An asparagine at the end of a β-strand, just ahead of a loop carrying a glycine and two aromatic rings, marked this site on the factor H binding protein-like C-terminal domain-containing protein of Cardiobacterium hominis. The binder was a nanobody whose three loops, CDR1 to CDR3, all met the target. Every structure and binding effect described here was computed rather than measured.

Target sequence: MRDTVKIRSYNGFYSGAYIQKTTKGVSLNMAYGVEPLTADNMPTRGKATYTGVAFNNEEKGTLAYDVDFGKKEGQGKIEGLSQYGTITLQPAKFDQYNEADYVFAEVNGIANGKFGTAQYDARLWGPSAAEISGKVKYPNSEGLAVFQGSRGAISE

Starting nanobody: QVQLVESGGGSVQAGGSLRLSCAASGRSQILAIMAWFRQAPGKERENVAVINLFNDSTYYAESVKGRFTISRDNAKNTVYLQMNSLKPEDTAVYYCAAAIDVESDISLPSAMEYWGQGTQVTVSS

In silico complex, binder last:
Amino acid sequence: MRDTVKIRSYNGFYSGAYIQKTTKGVSLNMAYGVEPLTADNMPTRGKATYTGVAFNNEEKGTLAYDVDFGKKEGQGKIEGLSQYGTITLQPAKFDQYNEADYVFAEVNGIANGKFGTAQYDARLWGPSAAEISGKVKYPNSEGLAVFQGSRGAISE
Amino acid sequence: QVQLVESGGGSVQAGGSLRLSCAASGRSQILAIMAWFRQAPGKERENVAVINLFNDSTYYAESVKGRFTISRDNAKNTVYLQMNSLKPEDTAVYYCAAAIDVESDISLPSAMEYWGQGTQVTVSS
């Protein structure tokens, strides 16, 4: 190998996130899933917190993302990325839609941090919406962070 | 837990070929990478090849570049090492390795979370 390739990746059972920096310095930031939802396994009531990791090329922090399945709403925060301070993932509604035999639940919202306003997106994955993956992107195409997490207990 | 099982090792004359296989089994989180390492007597374990399971990118040690090919079989969750133009210096125990989470250079042993038992490759002159 002439140059080393650096990868940061965190993966669950149904979803993951990774960053790959090439020898030319270009970063590829991805949040992805391998097992989608179906209508039969999407929770329709109750609340849960997803916890996990949020990271960029240099730092690893934490994700906490609260979902109210009855309201189809989510909000949360990312901590531990010292350059950005606490990143607030503002409240946003999930869009639920079908493609073929699958159901997708995704949220697009506003993220706020030390250096201003960005956007975030996320999707739910796996049985009973077991996992979440997503990313935060500021204007001008900077990838700030990617995240992956798993759902806690659903409570009424 | 992931279990890694190597096969295909053996003895061959210099200039010959061998194909190693590594089957990953068991219930696990998504694997990010799989790799081959080798260890000759009296030497440190060294990377031979790595495959990124997300995008199938491959990476090779300089000593094997052009002679060895890492590949995967999606249908069987199996990774292969095709070893051509073998030399006596390739004699070693070959290990399959894998990781779910990666925080380091993918060519380092410390990047790997799971290891197979190893298979002997012997190349005679």
């Amino acid at each position: 190998m002439r140059d080393t390739v650096k990868i940061r990746s965190y993966n669950g059972f149904y979803s993951g996130a990774y960053i790959q920096k090439t020898t030319k310095g270009v970063s590829l930031n991805m949040a992805y899933g391998v097992e989608p939802l179906t209508a039969d396994n999407m929770p329709t009531r109750g609340k849960a917190t997803y916890t996990g990791v949020a990271f960029n090329n240099e730092e690893k922090g934490t994700l906490a993302y609260d979902v109210d399945f009855g309201k189809k709403e989510g909000q949360g925060k990312i901590e531990g990325l010292s350059q950005y301070g606490t990143i607030t993932l503002q409240p946003a509604k999930f869009d639920q839609y079908n493609e073929a035999d699958y159901v997708f639940a995704e949220v697009n919202g506003i993220a706020n941090g030390k250096f201003g306003t960005a956007q975030y997106d996320a999707r739910l994955w796996g049985p009973s919406a077991a996992e979440i993956s997503g990313k935060v992107k500021y204007p001008n195409s900077e990838g700030l962070a990617v995240f992956q997490g798993s759902r806690g207990a659903i409570s009424e | 837990q992931v279990q890694l099982v190597e096969s295909g090792g053996g003895s061959v004359q210099a200039g010959g070929s061998l194909r190693l296989s590594c089957a990953a089994s068991g219930r696990s989180q998504i694997l990010a990478i799989m790799a081959w390492f080798r260890q000759a007597p009296g030497k440190e374990r060294e990377n031979v090849a790595v495959i990124n399971l997300f995008n199938d990118s491959t990476y090779y040690a300089e000593s094997v570049k052009g002679r060895f090919t890492i590949s995967r079989d999606n249908a069987k969750n199996t990774v292969y090492l095709q070893m051509n133009s073998l030399k006596p210096e390739d004699t070693a125990v070959y290990y399959c390795a894998a990781a779910i989470d990666v925080e380091s250079d993918i060519s380092l042993p410390s990047a790997m979370e799971y290891w197979g038992q190893g298979t002997q490759v012997t190349v005679s002159s």

Numbering runs sequentially along each chain and follows no antibody scheme. Mutated residues belong to the nanobody, and the partners they touch belong to the target. Each round began from the best design so far, the parent sequence.

## Round 1: positions 100 and 101

Tyrosines replaced Ile100 and Asp101 in CDR3. Both had hydrogen-bonded to target Asn11, and Asp101 had also packed against Tyr10. The variant was predicted to be a severely compromised binder. No reliable complex emerged; two adjacent rings may have been too bulky here.

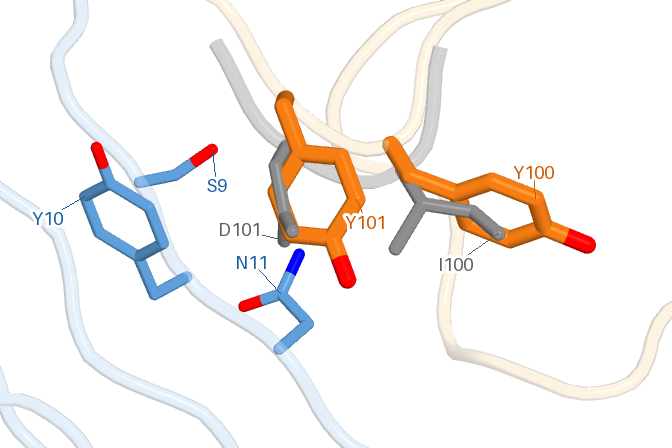
Tyrosines in place of Ile100 and Asp101 near Ser9, Tyr10 and Asn11, with old side chains gray, new ones orange and target residues blue. Here and below, any dashes link polar atoms that lie close in one sampled model; the discussion ignores those that don't recur across predictions.

## Round 2: positions 28 and 104

Aspartates replaced Ser28 in CDR1 and Ser104 in CDR3, which had grazed Phe13 and Ile7, respectively. Predicted binding trailed that of the parent sequence. Both aspartates made only glancing contact, leaving the decline unexplained.

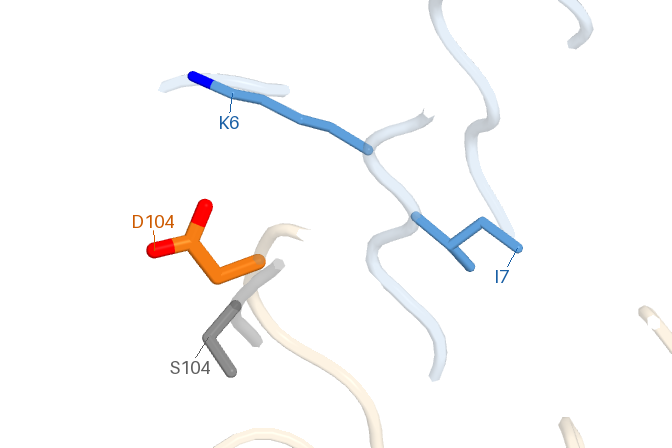
Aspartate in place of Ser104, beside target Lys6 and Ile7.

## Round 3: positions 59 and 103

Aspartate replaced Tyr59, a CDR2 partner of Val5 and Gln20, and glutamine replaced Glu103, which had engaged Tyr10 and formed a salt bridge with Lys60. The pair hurt predicted binding. The complex could not be modelled with confidence, though lost ring packing or lost charge pairing could have contributed.

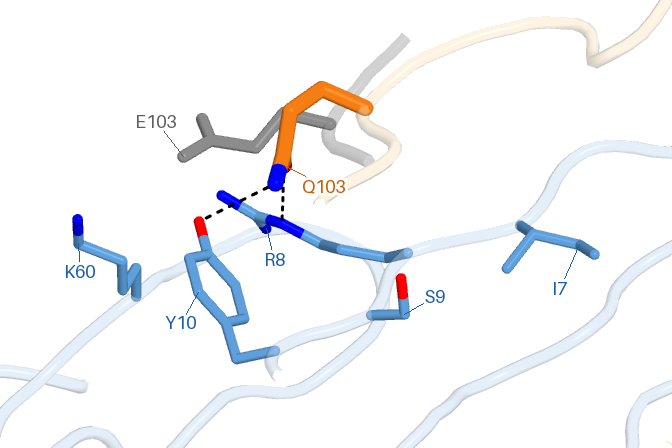
Glutamine in place of Glu103, with target Arg8, Tyr10 and Lys60.

## Round 4: positions 101 and 104

This round put asparagine in place of Asp101, the partner of Tyr10 and Asn11, and tryptophan in place of the barely engaged Ser104. Together they improved predicted binding, and both entered the parent sequence.

Asn101 kept the aspartate's contacts. Trp104 packed against Lys6, Ile7, Arg8, Ile19, Lys21 and Asn57, and formed a backbone hydrogen bond with Ile7. Lysine and arginine have long aliphatic stems that suit a broad indole ring. This packing probably outweighed the loss of the nanobody's salt bridge to Lys60, although neither mutation was tested alone.

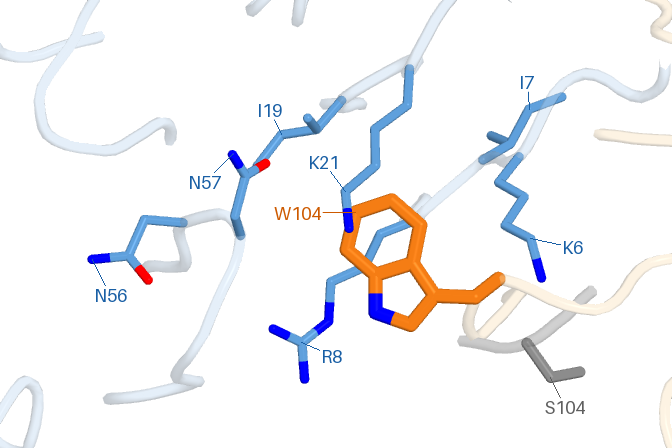
Tryptophan in place of Ser104, among target Lys6, Ile7, Arg8, Ile19, Lys21 and Asn57.

## Round 5: positions 54 and 106

Tryptophan replaced Phe54 in CDR2, which had rested on target Tyr18, Met30 and Tyr32, and arginine replaced Ile106, which had brushed Val5. The variant was expected to bind less tightly than the parent sequence. Trp54 traded Met30 for Val34, and Arg106 hydrogen-bonded to the Val5 backbone. The larger ring may have fitted less well.

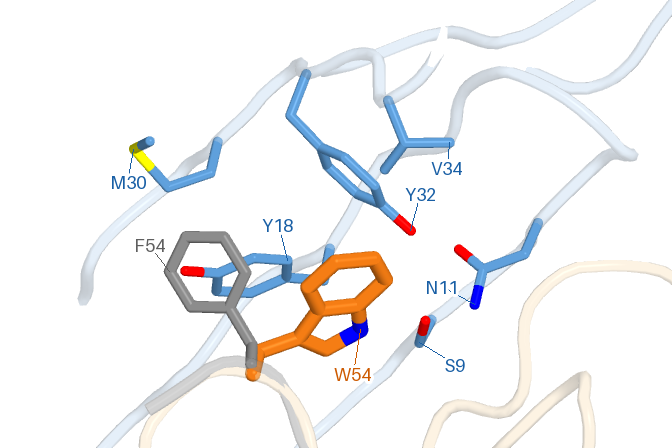
Tryptophan in place of Phe54, near target Tyr18, Met30, Tyr32 and Val34.

## Round 6: positions 30 and 104

Leucines replaced Trp104, with its broad contact patch, and Ile30 in CDR1, which had packed against Asn11, Phe13, Tyr14, Ser15, Tyr32 and Val34. In the predictions, this variant behaved as a badly compromised binder. It had no dependable placement, suggesting that hydrophobicity could not substitute for shape at one or both positions.

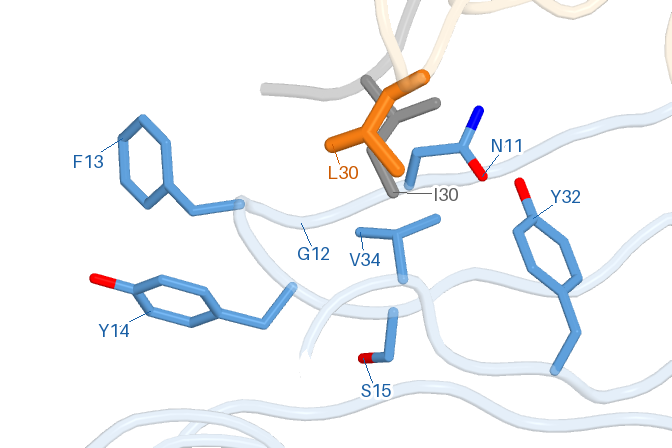
Leucine in place of Ile30, with target Asn11 to Ser15, Tyr32 and Val34.

## Round 7: positions 100 and 101

Lysine replaced Ile100 and phenylalanine replaced Asn101, both hydrogen-bond partners of Asn11. Modelled binding fell far behind that of the parent sequence. Lys100 only skimmed the target, while Phe101 packed on Tyr10 without bonding to Asn11. As in round 1, position 101 may have needed a small polar side chain.

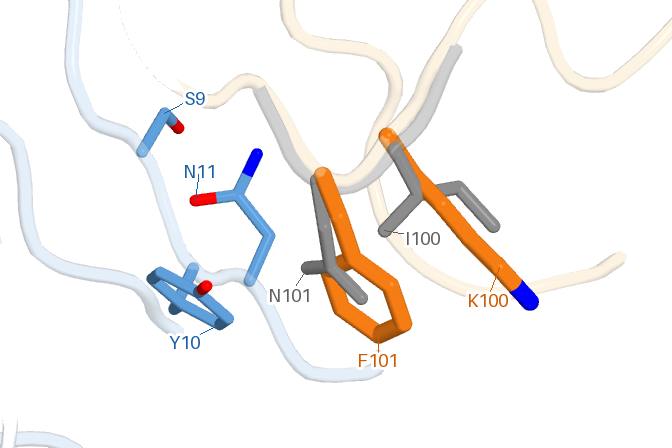
Lysine in place of Ile100 and phenylalanine in place of Asn101, near target Ser9, Tyr10 and Asn11.

## Round 8: positions 29 and 102

Isoleucine replaced Gln29, which had packed on Gly12 and Phe13 and hydrogen-bonded to the Asn11 backbone. Proline replaced Val102, a backbone partner of Ser9. The pair greatly hurt predicted binding. Pro102 kept a backbone bond to Ser9, but Ile29 lost steady contact and neighboring Ile30 lost its bonds to Asn11 and Gly12. A loosened CDR1 was a plausible cause.

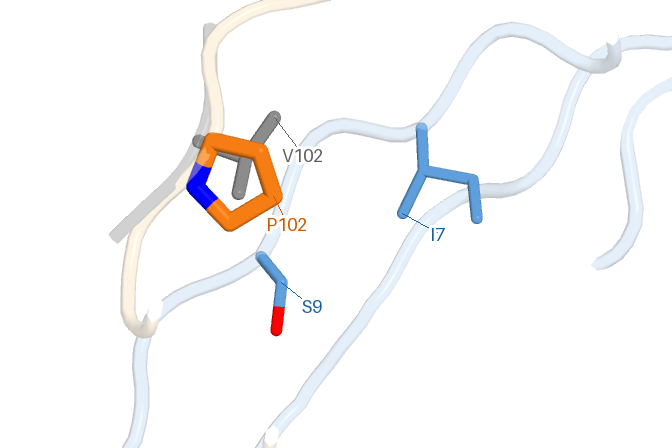
Proline in place of Val102, beside target Ile7 and Ser9.

## Round 9: positions 27 and 54

Leucine replaced Arg27, which had packed on Phe13 and hydrogen-bonded to Tyr14. Tyrosine replaced Phe54 against target Tyr18, Met30 and Tyr32. Once introduced, these mutations sharply impaired computed binding. Tyr54 gained a hydrogen bond to Asn11, but Leu27 disengaged and the nanobody's Asn55 lost its bond to Gln20. The losses apparently outweighed the gain.

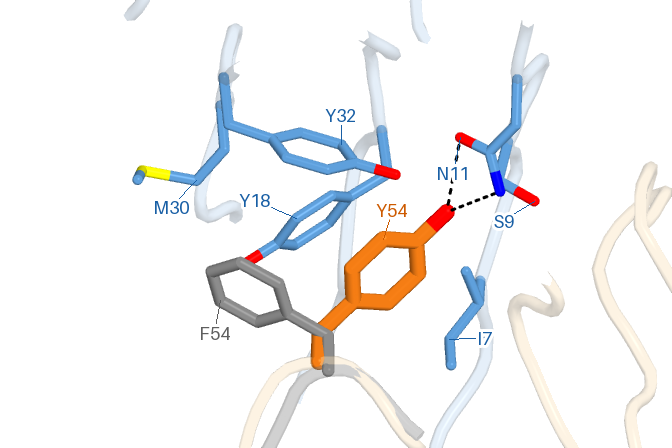
Tyrosine in place of Phe54, with target Ser9, Asn11, Tyr18 and Tyr32.

## Round 10: positions 54 and 105

This round put glutamine in place of Phe54, on the same aromatic patch, and glutamate in place of Asp105, which had made no lasting contact. The variant was expected to bind more tightly and became the parent sequence.

Gln54 still packed on Tyr18 and Tyr32, and it hydrogen-bonded to Ser9, Asn11 and Tyr32. A flexible amide, both donor and acceptor, seemed to suit this partly polar surface better than a ring. Glu105, one methylene longer than aspartate, formed a salt bridge with Lys6. Elsewhere, the nanobody's Ser57 bonded to Gln20 and its Glu103 regained Lys60. Either mutation, or both, could have supplied the benefit.

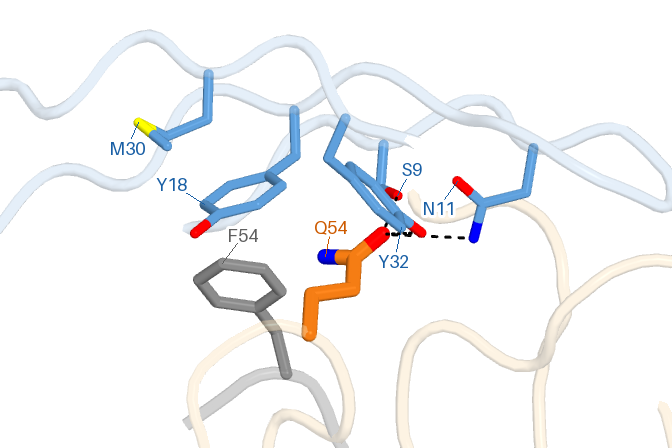
Glutamine in place of Phe54, with target Ser9, Asn11, Tyr18 and Tyr32.

## Round 11: positions 29 and 100

Proline replaced Gln29, which had lain against Gly12 and Phe13, and valine replaced Ile100. Both old residues had hydrogen-bonded to Asn11. The variant behaved as an improved binder in the predictions, and both mutations were carried forward.

Pro29 kept the packing, Val100 only grazed Ser9 and Asn11, and the nanobody's Val102 now packed on Ser9. With both hydrogen bonds gone, the contacts did not readily explain the gain. Proline may have stiffened CDR1 in a favorable shape.

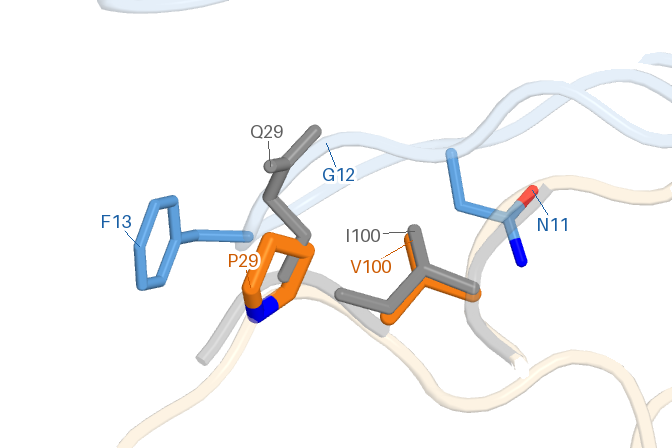
Proline in place of Gln29 and valine in place of Ile100, near target Asn11, Gly12 and Phe13.

## Round 12: positions 30 and 103

Lysine replaced the closely packed Ile30, and glutamine replaced Glu103, by then salt-bridged to Arg8 and hydrogen-bonded to Tyr10. Predicted binding lagged far behind that of the parent sequence. Lys30 lost Phe13, Tyr14 and Ser15, and Gln103 reduced the salt bridge to a neutral hydrogen bond. Both changes probably cost something.

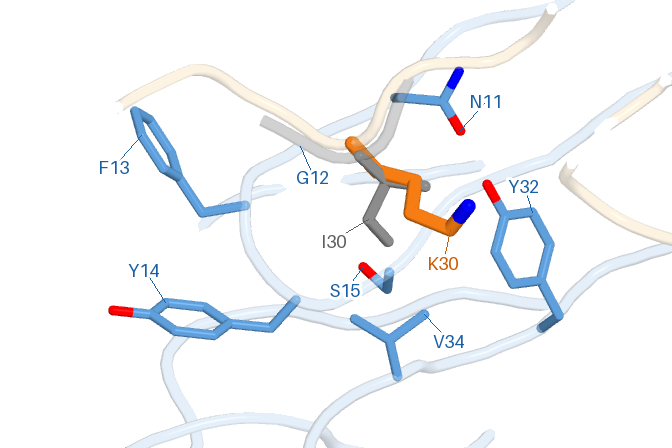
Lysine in place of Ile30, with target Asn11 to Ser15, Tyr32 and Val34.

## Round 13: positions 28 and 30

Arginine replaced Ser28, at the edge of Phe13, and tyrosine replaced Ile30 against the target loop. The pair hurt modelled binding severely. Arg28 remained peripheral, while Tyr30 kept the Gly12 backbone bond but packed only on Tyr32 and Val34. The ring seemed too large for the isoleucine's niche.

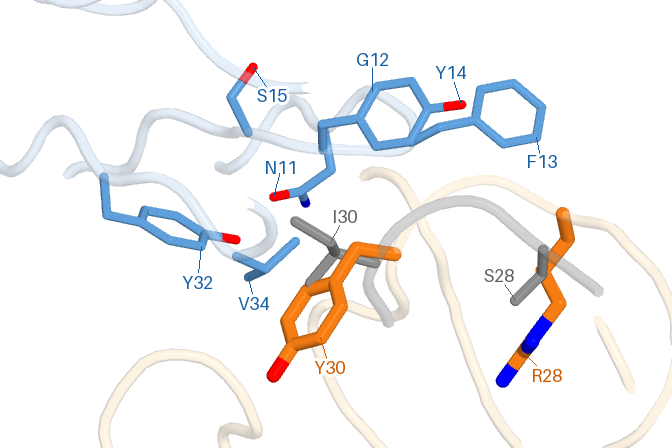
Arginine in place of Ser28 and tyrosine in place of Ile30, near target Phe13, Tyr32 and Val34.

## Round 14: positions 27 and 30

Tyrosine replaced Arg27, the partner of Phe13 and Tyr14, and threonine replaced Ile30 in its niche. These mutations impaired predicted binding. Tyr27 kept Phe13 but lost the Tyr14 bond. Thr30 hydrogen-bonded to the Gly12 and Phe13 backbone yet packed only on Asn11, so polar contacts apparently did not repay the lost nonpolar ones.

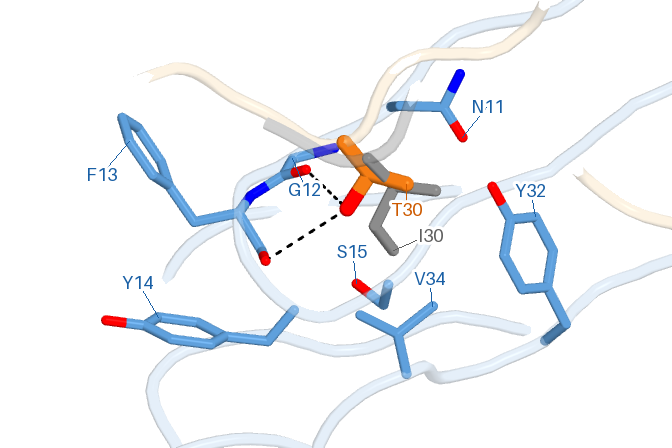
Threonine in place of Ile30, beside target Asn11, Gly12 and Phe13.

## Round 15: positions 102 and 105

Alanine replaced Val102, which had packed on Ile7 and Ser9, and leucine replaced Glu105, the charge partner of Lys6. The variant was expected to bind far less tightly than the parent sequence. Ala102 kept its backbone bond to Ser9 but packed only on Ile7, and Leu105 merely leaned on Lys6. Thinner packing and the missing salt bridge were likely causes.

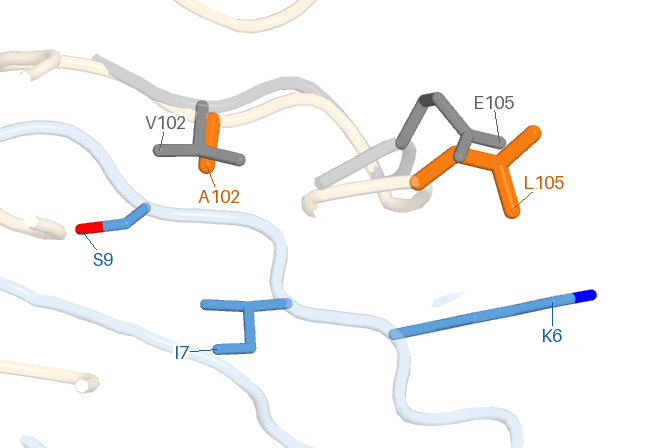
Alanine in place of Val102 and leucine in place of Glu105, with target Lys6, Ile7 and Ser9.

## Round 16: positions 28 and 104

Valine replaced Ser28, which had grazed Phe13, and methionine replaced Trp104 in its patch around Ile7. The result was a compromised binder by prediction. Val28 stayed peripheral, Met104 only brushed Val5, Lys6 and Ile7, and the nanobody's Glu105 lost its salt bridge. A slender chain seemed unable to cover the indole's surface.

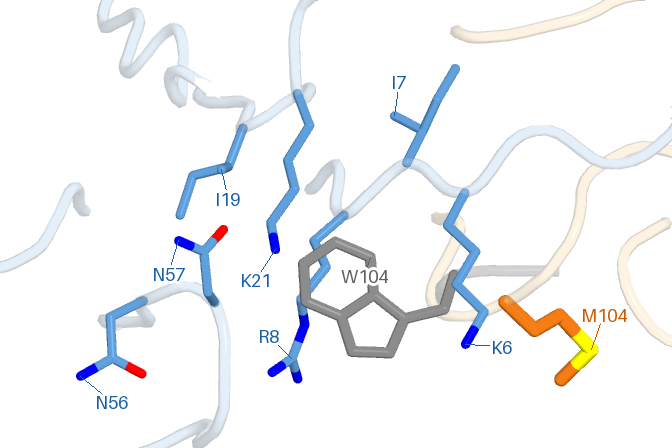
Methionine in place of Trp104, with target Lys6, Ile7, Arg8, Ile19 and Lys21.

## Round 17: positions 59 and 106

Histidine replaced Tyr59, the partner of Val5 and Gln20, and valine replaced Ile106, which by then packed on Ile7. Predicted binding resembled that of the parent sequence, which was retained. His59 kept Val5 and exchanged the Gln20 bond for one to the Asp3 backbone, while Val106 kept Ile7. Similar chemistry probably preserved the fit.

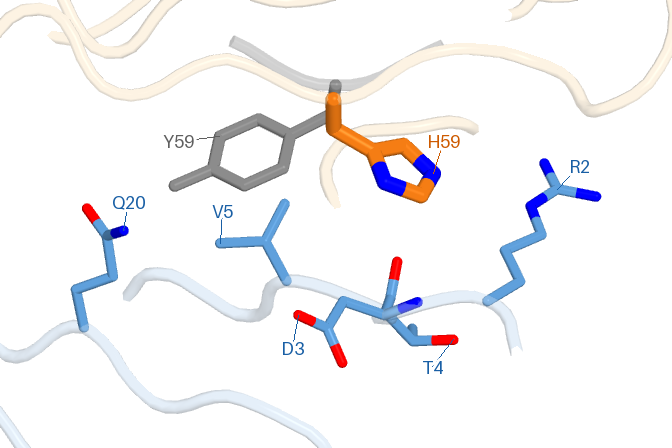
Histidine in place of Tyr59, near target Asp3, Val5 and Gln20.

## The resulting design

The best design was that of round 11, carrying Pro29, Gln54, Val100, Asn101, Trp104 and Glu105. It had a confidently modelled interface and was predicted to bind far better than the starting nanobody.

Final nanobody: QVQLVESGGGSVQAGGSLRLSCAASGRSPILAIMAWFRQAPGKERENVAVINLQNDSTYYAESVKGRFTISRDNAKNTVYLQMNSLKPEDTAVYYCAAAVNVEWEISLPSAMEYWGQGTQVTVSS

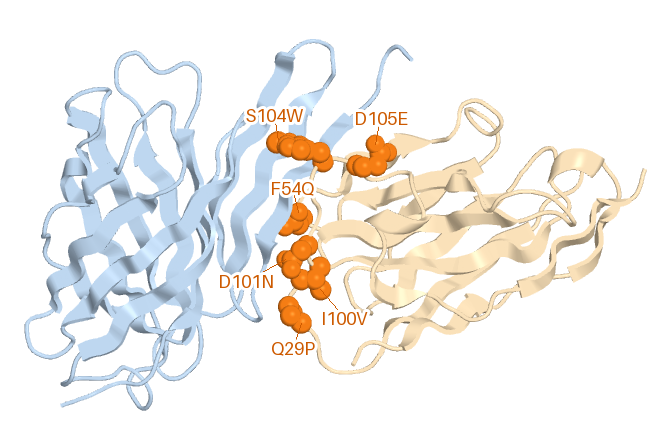
The final complex, with the target pale blue, the nanobody pale orange and side chains that differ from the start as orange spheres.

## What the target asked of a binder

Mutations came in pairs, so preferences at single positions remain inferences. The predictions favored two nonpolar anchors on the nanobody: Ile30 against the target loop following Asn11, and Trp104 across the patch from Lys6 to Arg8, Ile19 and Lys21. Every variant that replaced either one fared worse.

Along the target strand, they favored a small polar residue at nanobody position 101, valine at 102, and glutamates at 103 and 105 to meet the target's basic side chains. In CDR1, Arg27 and Pro29 suited target Phe13. In CDR2, they favored glutamine at 54, with hydrogen-bonding residues at 52, 55 and 57 around target Gln20. Positions 59 and 106 tolerated conservative changes.

The predictions argued against rings at nanobody positions 100 and 101, larger rings at 54, removal of the CDR3 glutamates, and trading close packing at either anchor for polar contacts.